How do you grip a protein whose surface mixes acidic side chains, hydrophobic patches and exposed backbone? Burying the greasy parts pays, but each polar group stripped of water needs a new partner. That was the problem posed to a nanobody by the glycine cleavage system H protein from Lentisphaerota.

Here was the target: MRRYSDEHLWVDAEGGVATVGITAYAAAELGDITFVELPEAGAVLVAGESFCVIESAKAATDVIAPCGGVVAEVNARLDDDPGLVNTSPDRDGWICRLREVKPAEIAALLDEAGYEALLAKNEEG

And here was the starting nanobody: QLQLVESGGGLVQAGGSMRLSCAASRNAVFSYMGWHRQAPGKQRELVAKILDGGIYYADSVKGRFTISRDNTKNTVYLQMNSLKVEDTAVYYCAAREILSSPFYWGQGTQVTVSS

This is the structural model for those sequences.
């Protein structure tokens, strides 16, 4: 099952590998994405720390790692077609894949219902 | 480093209007933009916010205050109408970037409503 951070990233963990991307909500809020500064293969990510930068027509923003791990692979298609994150955020627009992830960190993320509640949340004063 | 700078505060008579502005020091896309206030001797309280596409107001200001934003200038506004002495407070801007964790606060701007 796909997991989500409150920073609007998704994580799919399967077979000891976690695939990471940004949600359709985040992609829509950013607008046209023009550049993704991908992490390096072999980099060690720490949950809660910046691991890449996404630039759109509106701004450049640091992207916070939803979980820790070691970057096994990056989506090199984003070097030539960063708009793939806009057109296919949930599938082809993935950013990186991590190995050596901690199951406890993934289990601490929101499930789909929790993320949908985050987006629909009515705030009290 | 991202900084939020408030402006527009000052002295105003009850029944009057005032517009606060809060500008970010660089271009950013925010998942949260909001106004909080702290009256003397009281806890900081939410006034209004824009969060994940929704706009929310504290009950004490509904119908009198309006929050808005201008994404092209990274500015959030608070239009305050029908001001009451009870609205006297330091008003703080708060924001959080999308995809990011840090919650940023401005230094605050004083609003004083005299009777």
């Amino acid at each position: 099952m796909r997991r989500y951070s409150d920073e609007h990233l998704w994580v799919d963990a399967e077979g000891g590998v976690a695939t990471v991307g940004i949600t359709a909500y985040a992609a829509a809020e950013l607008g046209d994405i023009t550049f993704v500064e991908l992490p390096e293969a072999g980099a060690v990510l720490v949950a809660g720390e910046s691991f890449c930068v996404i630039e759109s027509a509106k701004a450049a923003t640091d992207v916070i790692a939803p979980c820790g791990g070691v970057v096994a692979e990056v989506n090199a298609r984003l070097d030539d077609d960063p708009g793939l994150v806009n057109t296919s955020p949930d599938r082809d627009g993935w950013i990186c894949r991590l190995r050596e992830v901690k199951p406890a960190e993934i289990a601490a993320l929101l499930d789909e219902a929790g993320y949908e509640a985050l987006l629909a949340k009515n705030e009290e004063g | 480093q991202l900084q939020l700078v408030e402006s527009g505060g000052g002295l105003v008579q009850a029944g009057g209007s005032m517009r606060l502005s809060c500008a970010a020091s660089r271009n950013a896309v925010f998942s949260y933009m909001g106004w909080h206030r702290q009256a003397p001797g009281k806890q900081r309280e939410l006034v209004a916010k824009i969060l994940d596409g929704g706009i929310y107001y504290a009950d004490s200001v509904k119908g009198r205050f309006t929050i808005s934003r201008d994404n092209t200038k990274n500015t959030v506004y608070l239009q305050m109408n029908s001001l009451k002495v009870e609205d006297t407070a330091v008003y703080y801007c708060a924001a959080r970037e999308i995809l990011s964790s840090p919650f940023y606060w401005g230094q605050g701007t004083q609003v004083t409503v005299s009777s």

Nothing was measured: the complexes were predicted, and effects on binding were inferred from their computed interfaces. Numbering runs sequentially along each chain, without an antibody scheme.

In the starting model, the binder's CDR1 loop lay against target E29, L30 and K58, CDR2 met target Y25 and E123, and CDR3 ran alongside the target strand from T61 to I64. Each trial mutated the best binder so far, the incumbent, and only improvements were carried forward.

## Trial 1: D52L

In CDR2, D52 rested against target Y25 and hydrogen-bonded to it. D52L was predicted to be deleterious. No reliable pose emerged, perhaps because leucine's side chain cannot supply that bond.

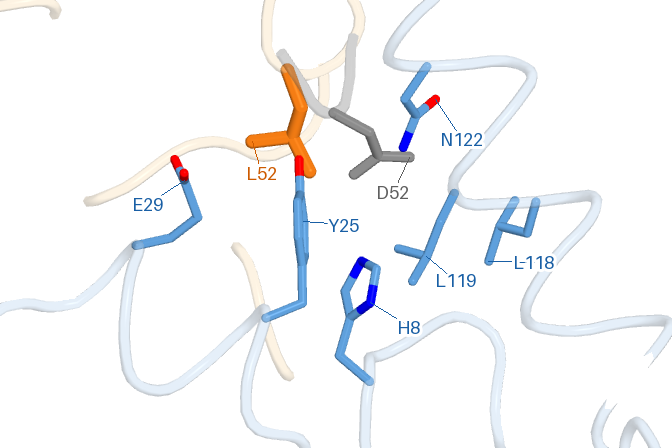
D52L, with the old side chain gray, the new one orange, and target residues including H8, Y25 and E29 blue. The close-ups each come from a single predicted structure, whose polar contacts are dashed; the discussion ignores those that don't recur across predictions.

## Trial 2: I98V

I98, in CDR3, nestled against target H8, A26, E29 and L30, its backbone hydrogen-bonded to target T61. Trimming it with I98V was computed to be unfavorable, and the binder's placement became uncertain. Valine, one carbon smaller, may have underfilled this patch.

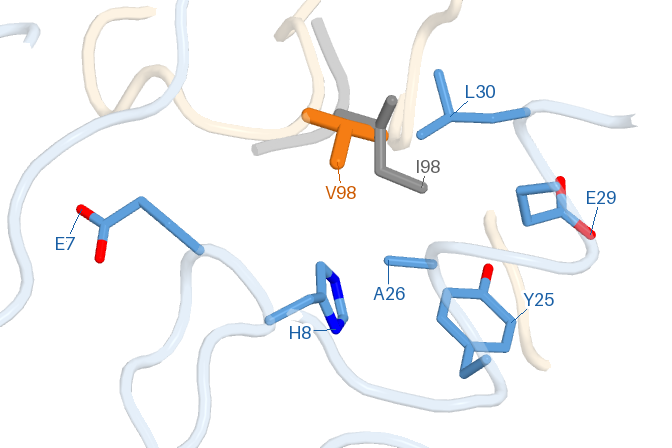
I98V laid onto the earlier pose, near target H8, A26, E29 and L30.

## Trial 3: L99I

Next door, L99 contacted target H8, I22, A26 and V63 and shared a backbone hydrogen bond with target I64. The prediction for L99I was deleterious, with no convincing complex. These isomers differ in where they branch, so shape probably mattered beyond hydrophobicity.

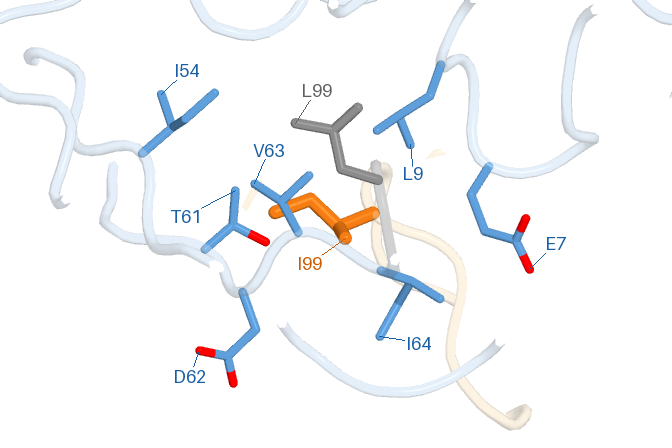
L99I laid onto the earlier pose, near target L9, V63 and I64.

## Trial 4: E97R

E97R reversed the charge of a CDR3 residue that only grazed target A60 and T61. It was computed to be unfavorable. The pose became unreliable, which such faint contacts did not explain.

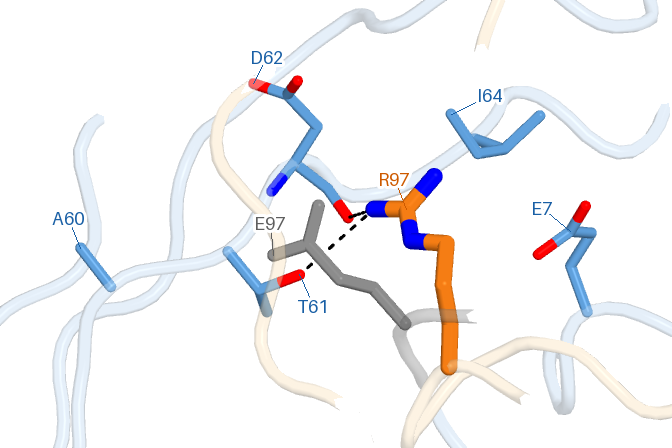
E97R beside target E7, A60 and T61.

## Trial 5: S31A and L51D

S31A changed a CDR1 serine that brushed target H8, while L51D replaced a CDR2 leucine lying against target E123. Together they were predicted to be deleterious, leaving no dependable pose. Aspartate might have repelled that glutamate, but neither mutation was tested alone.

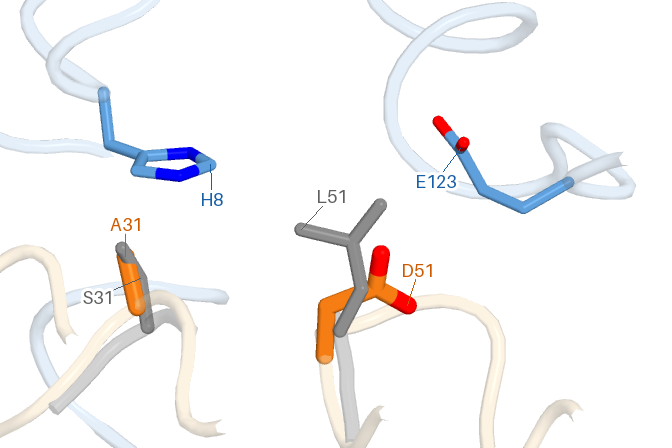
S31A and L51D laid onto the earlier pose, with target H8 and E123.

## Trial 6: S100G

S100, in CDR3, lightly touched target E7, D62 and I64. Removing its side chain with S100G was computed to be unfavorable. The binder could not be placed with confidence; possibly glycine made the loop too flexible.

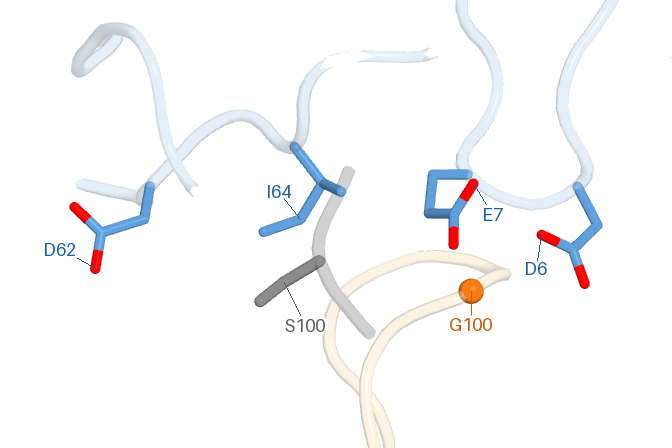
S100G laid onto the earlier pose, near target E7, D62 and I64.

## Trial 7: G54K

G54, in CDR2, had no consistent contact with the target. G54K was predicted to be strongly beneficial and joined the incumbent. The lysine hydrogen-bonded to the backbone of target L118 and A120 and lay along A120, K121 and N122, while binder L99 gained contact with target L9. Lysine's reach likely supplied another anchor, since carbonyls at a helix end welcome a positively charged donor.

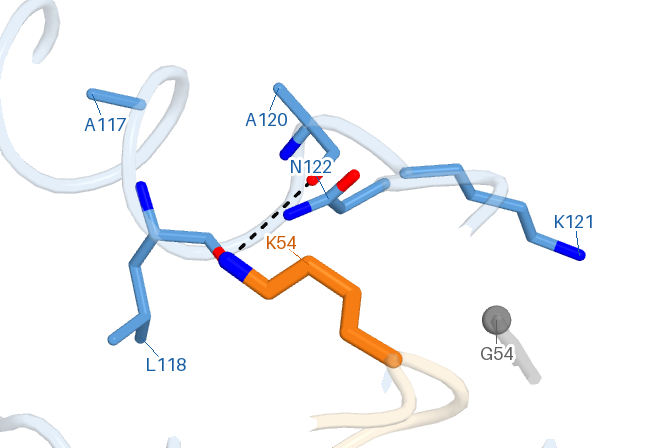
G54K with target L118, A120, K121 and N122.

## Trial 8: L99M

Binder L99 now sat among target H8, L9, I22, A26, T61 and V63. L99M was computed to be highly unfavorable, and no trustworthy pose remained. Flexible, unbranched methionine presumably fitted this pocket less well than leucine.

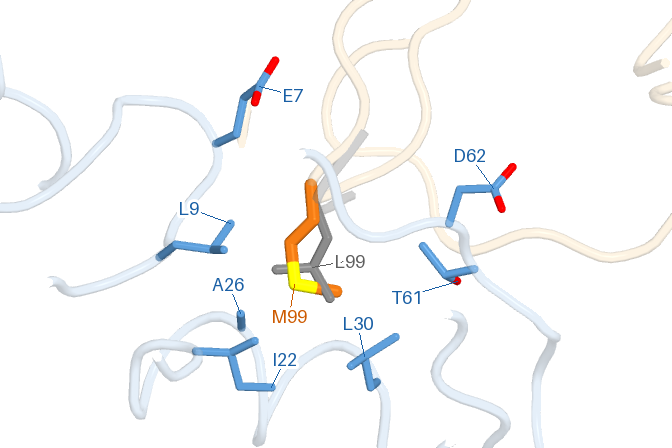
L99M among target L9, I22, A26 and T61.

## Trial 9: I55L and S100V

I55L altered a CDR2 residue that skimmed target N122, and S100V one that skimmed target E7, T61, D62 and I64. The pair was predicted to be strongly deleterious. The complex became uncertain, and those light contacts pointed to neither mutation as the cause.

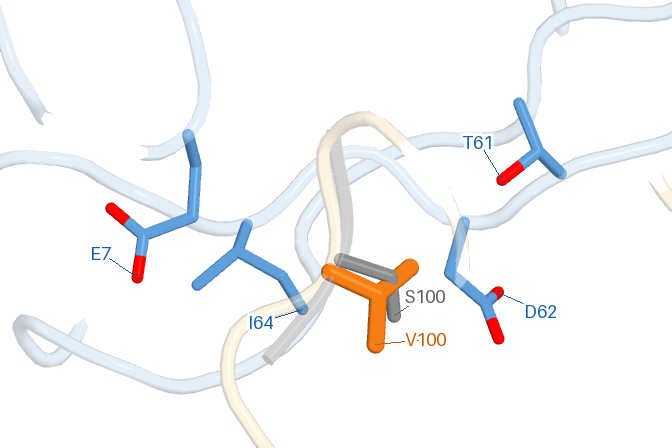
S100V near target E7, T61, D62 and I64.

## Trial 10: I55V and F103D

I55V shortened the same residue near target N122, and F103D replaced a CDR3 ring with no lasting target contact. Computed to be favorable, the two entered the incumbent together. V55 merely brushed target G125 and D103 found no steady partner, but binder S100 gained a hydrogen bond to the backbone of target D62. The benefit may have been indirect, and neither mutation could be singled out.

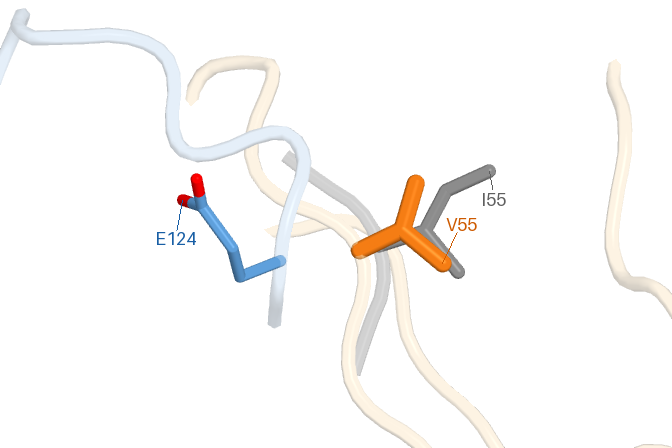
I55V with target E124.

## Trial 11: V29H and S100V

V29H changed the CDR1 valine resting on target E29, L30 and K58, and S100V removed the hydroxyl bonded to target D62. This combination was predicted to be severely deleterious, with no credible pose. Added bulk, the missing bond or both could have been responsible.

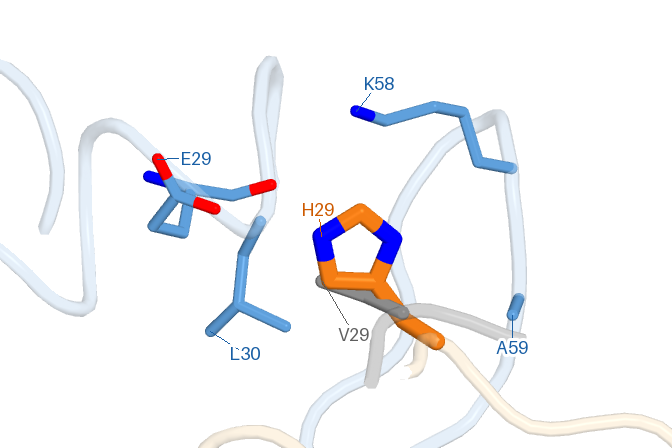
V29H near target E29, L30, K58 and A59.

## Trial 12: V29H

What about V29H alone, against the same three target residues? It was computed to be highly unfavorable. Histidine contacted target L30, K58 and A59 and hydrogen-bonded to target S56, yet the bonds from binder I98 to target T61 and binder S100 to target D62 disappeared. The larger ring may have nudged CDR3 off the strand, so that a local gain cost more elsewhere.

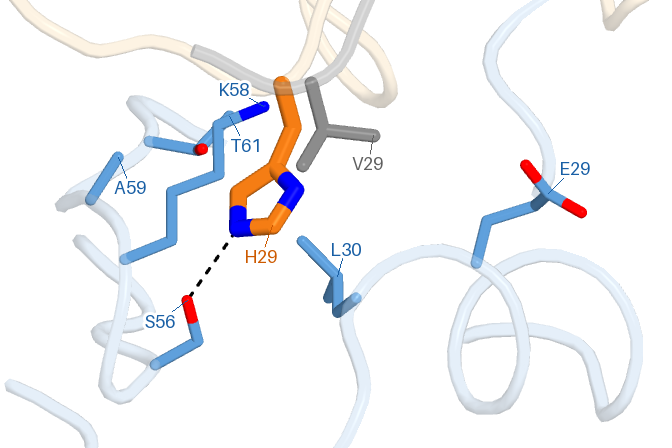
V29H with target L30, S56, K58 and A59.

## Trial 13: E97F

E97F put an aromatic ring where glutamate had grazed target A60 and T61. The prediction was strongly deleterious, without a settled pose. With arginine also disfavored, glutamate may have supported the loop's shape, though its contacts gave no explanation.

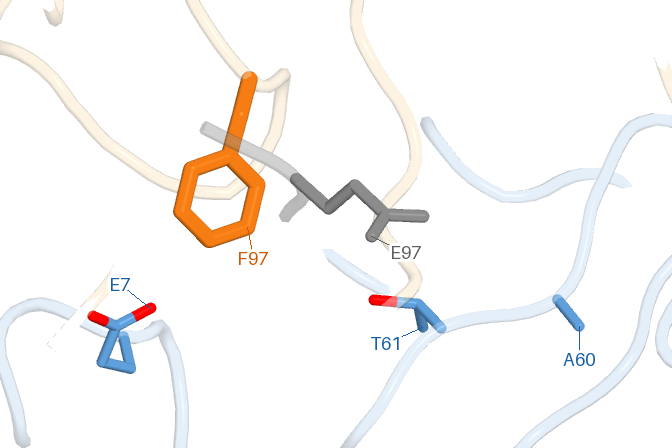
E97F beside target E7, A60 and T61.

## Trial 14: I98T and L99R

I98T replaced the isoleucine against target A26, E29 and L30, and L99R the leucine in the pocket around target L9, I22 and V63. Jointly they were computed to be very unfavorable. No reliable complex formed in the model, plausibly because burying polar or charged groups there was costly, although their effects were not separated.

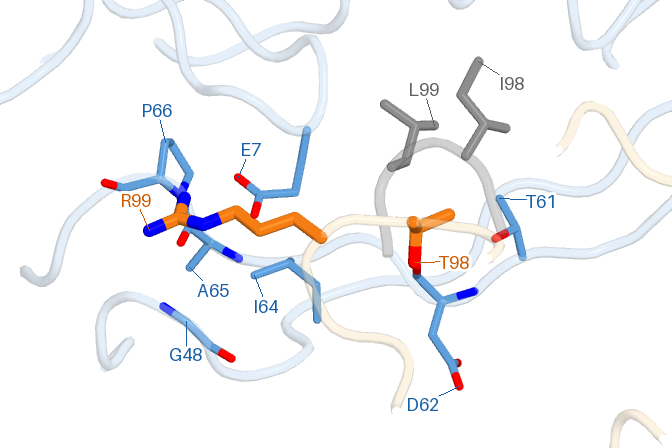
I98T and L99R laid onto the earlier pose, near target E7, T61, D62 and I64.

## Trial 15: P102A

P102, in CDR3, made no persistent target contact. P102A was predicted to be deleterious. Alanine made none either, but binder D52, Y56 and S101 gained packing against target Y25, N122 and E7 respectively, while binder L99 lost it against target L9, A26 and T61. Proline's rigidity may have kept that leucine seated.

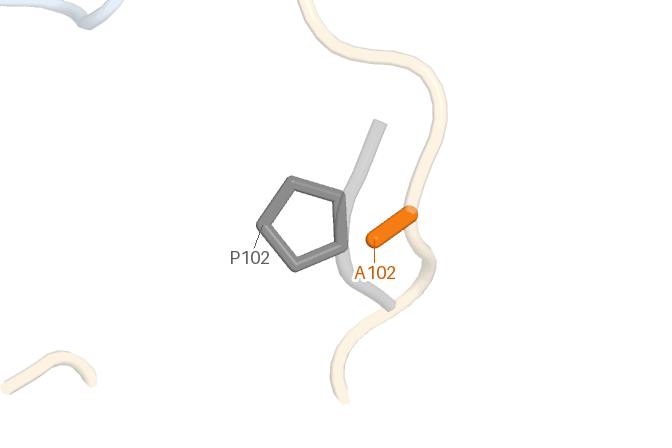
P102A, with no target residue close enough to draw.

## Trial 16: V55P

Binder V55 just reached target G125. V55P was computed to be unfavorable. Proline brushed target N122 instead, an exchange that explained little; its ring may have restricted the CDR2 backbone.

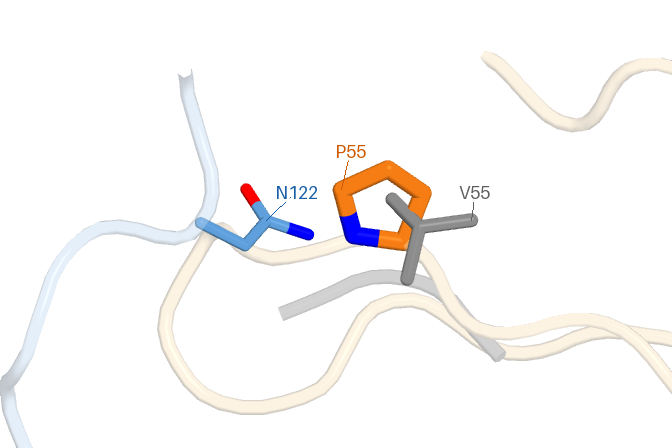
V55P near target N122.

## Trial 17: S101I

S101I enlarged a CDR3 serine that leaned on target I64. The mutation was predicted to be deleterious. Isoleucine touched target E7, G48 and I64, but binder L99 lost contact with target T61, and binder S100 its bond to target D62. The extra bulk probably displaced its neighbors.

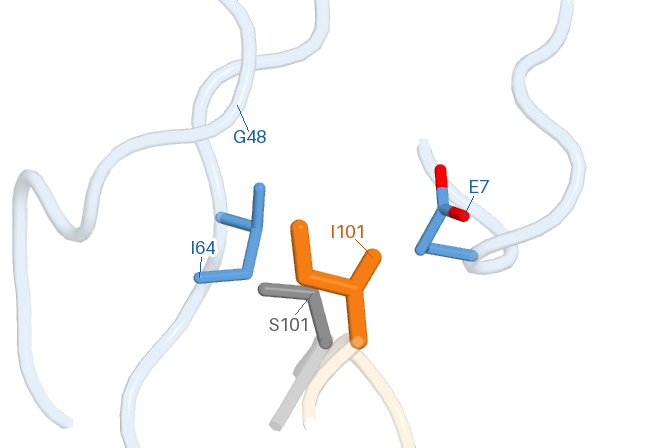
S101I with target E7, G48 and I64.

## Trial 18: G53N

G53, in CDR2, made only glancing contact with target Y25. G53N was predicted to be beneficial and became part of the incumbent. Asparagine hydrogen-bonded to that tyrosine, suggesting that a short amide suited the gap.

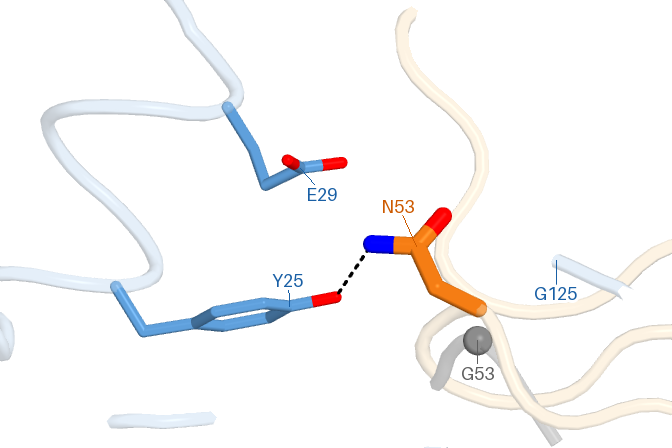
G53N with target Y25, E29 and G125.

## Trial 19: K54Y and L99K

K54Y replaced the lysine along target A120, K121 and N122, while L99K put a charge in place of the leucine against target L9, I22 and V63. The computed result was highly unfavorable. The binder adopted a different pose, with Y54 on target Y4, T23, A24 and Y115, and K99 on target D32, G83 and N86. Changing both anchors likely undid the original arrangement, though each mutation's share was unknown.

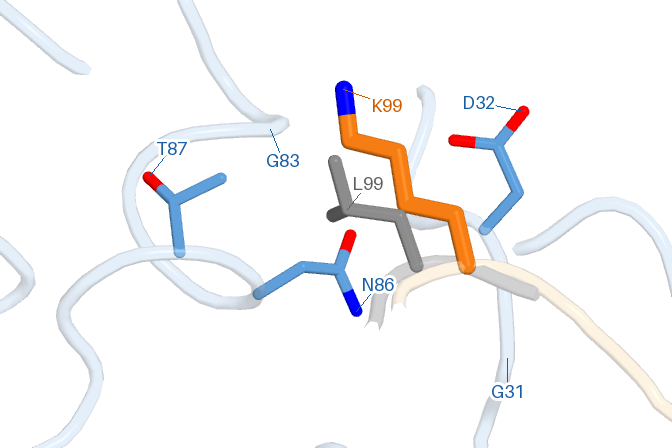
L99K near target D32, G83 and N86, with the old binder laid onto the new pose.

## What this target wants

The best design carried G53N, G54K, I55V and F103D, and its confidently modelled interface was computed to be far more favorable than the starting one.

Its sequence was: QLQLVESGGGLVQAGGSMRLSCAASRNAVFSYMGWHRQAPGKQRELVAKILDNKVYYADSVKGRFTISRDNTKNTVYLQMNSLKVEDTAVYYCAAREILSSPDYWGQGTQVTVSS

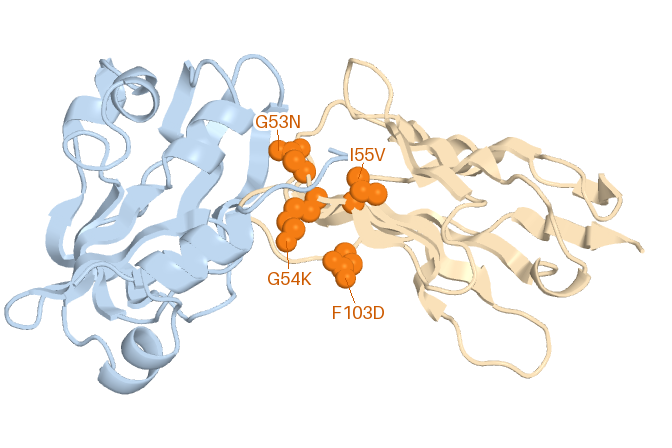
The final complex, with the target pale blue, the binder pale orange, and side chains that differ from the start as orange spheres.

So what did the predictions favor? At the center were precisely shaped hydrophobic side chains, binder I98 and L99, with backbone hydrogen bonds to target T61 and I64. Around them, compact residues were preferred: V29 against target L30, S100 bonding to the backbone of target D62, and S101 beside target I64.

In CDR2, the predictions favored polar partners: D52 for target H8, N53 for target Y25, and above all the long, positive K54 for the backbone around target A120. Binder V55, which finally contacted target N122 and E124, was supported only as a pair with D103.

They argued against reshaping or charging the binder's hydrophobic pair, adding bulk at its positions 29 and 101, and assuming that E97 or P102 was free to change because it touched so little. New contacts were predicted to help when they left CDR3 seated against the target's strand.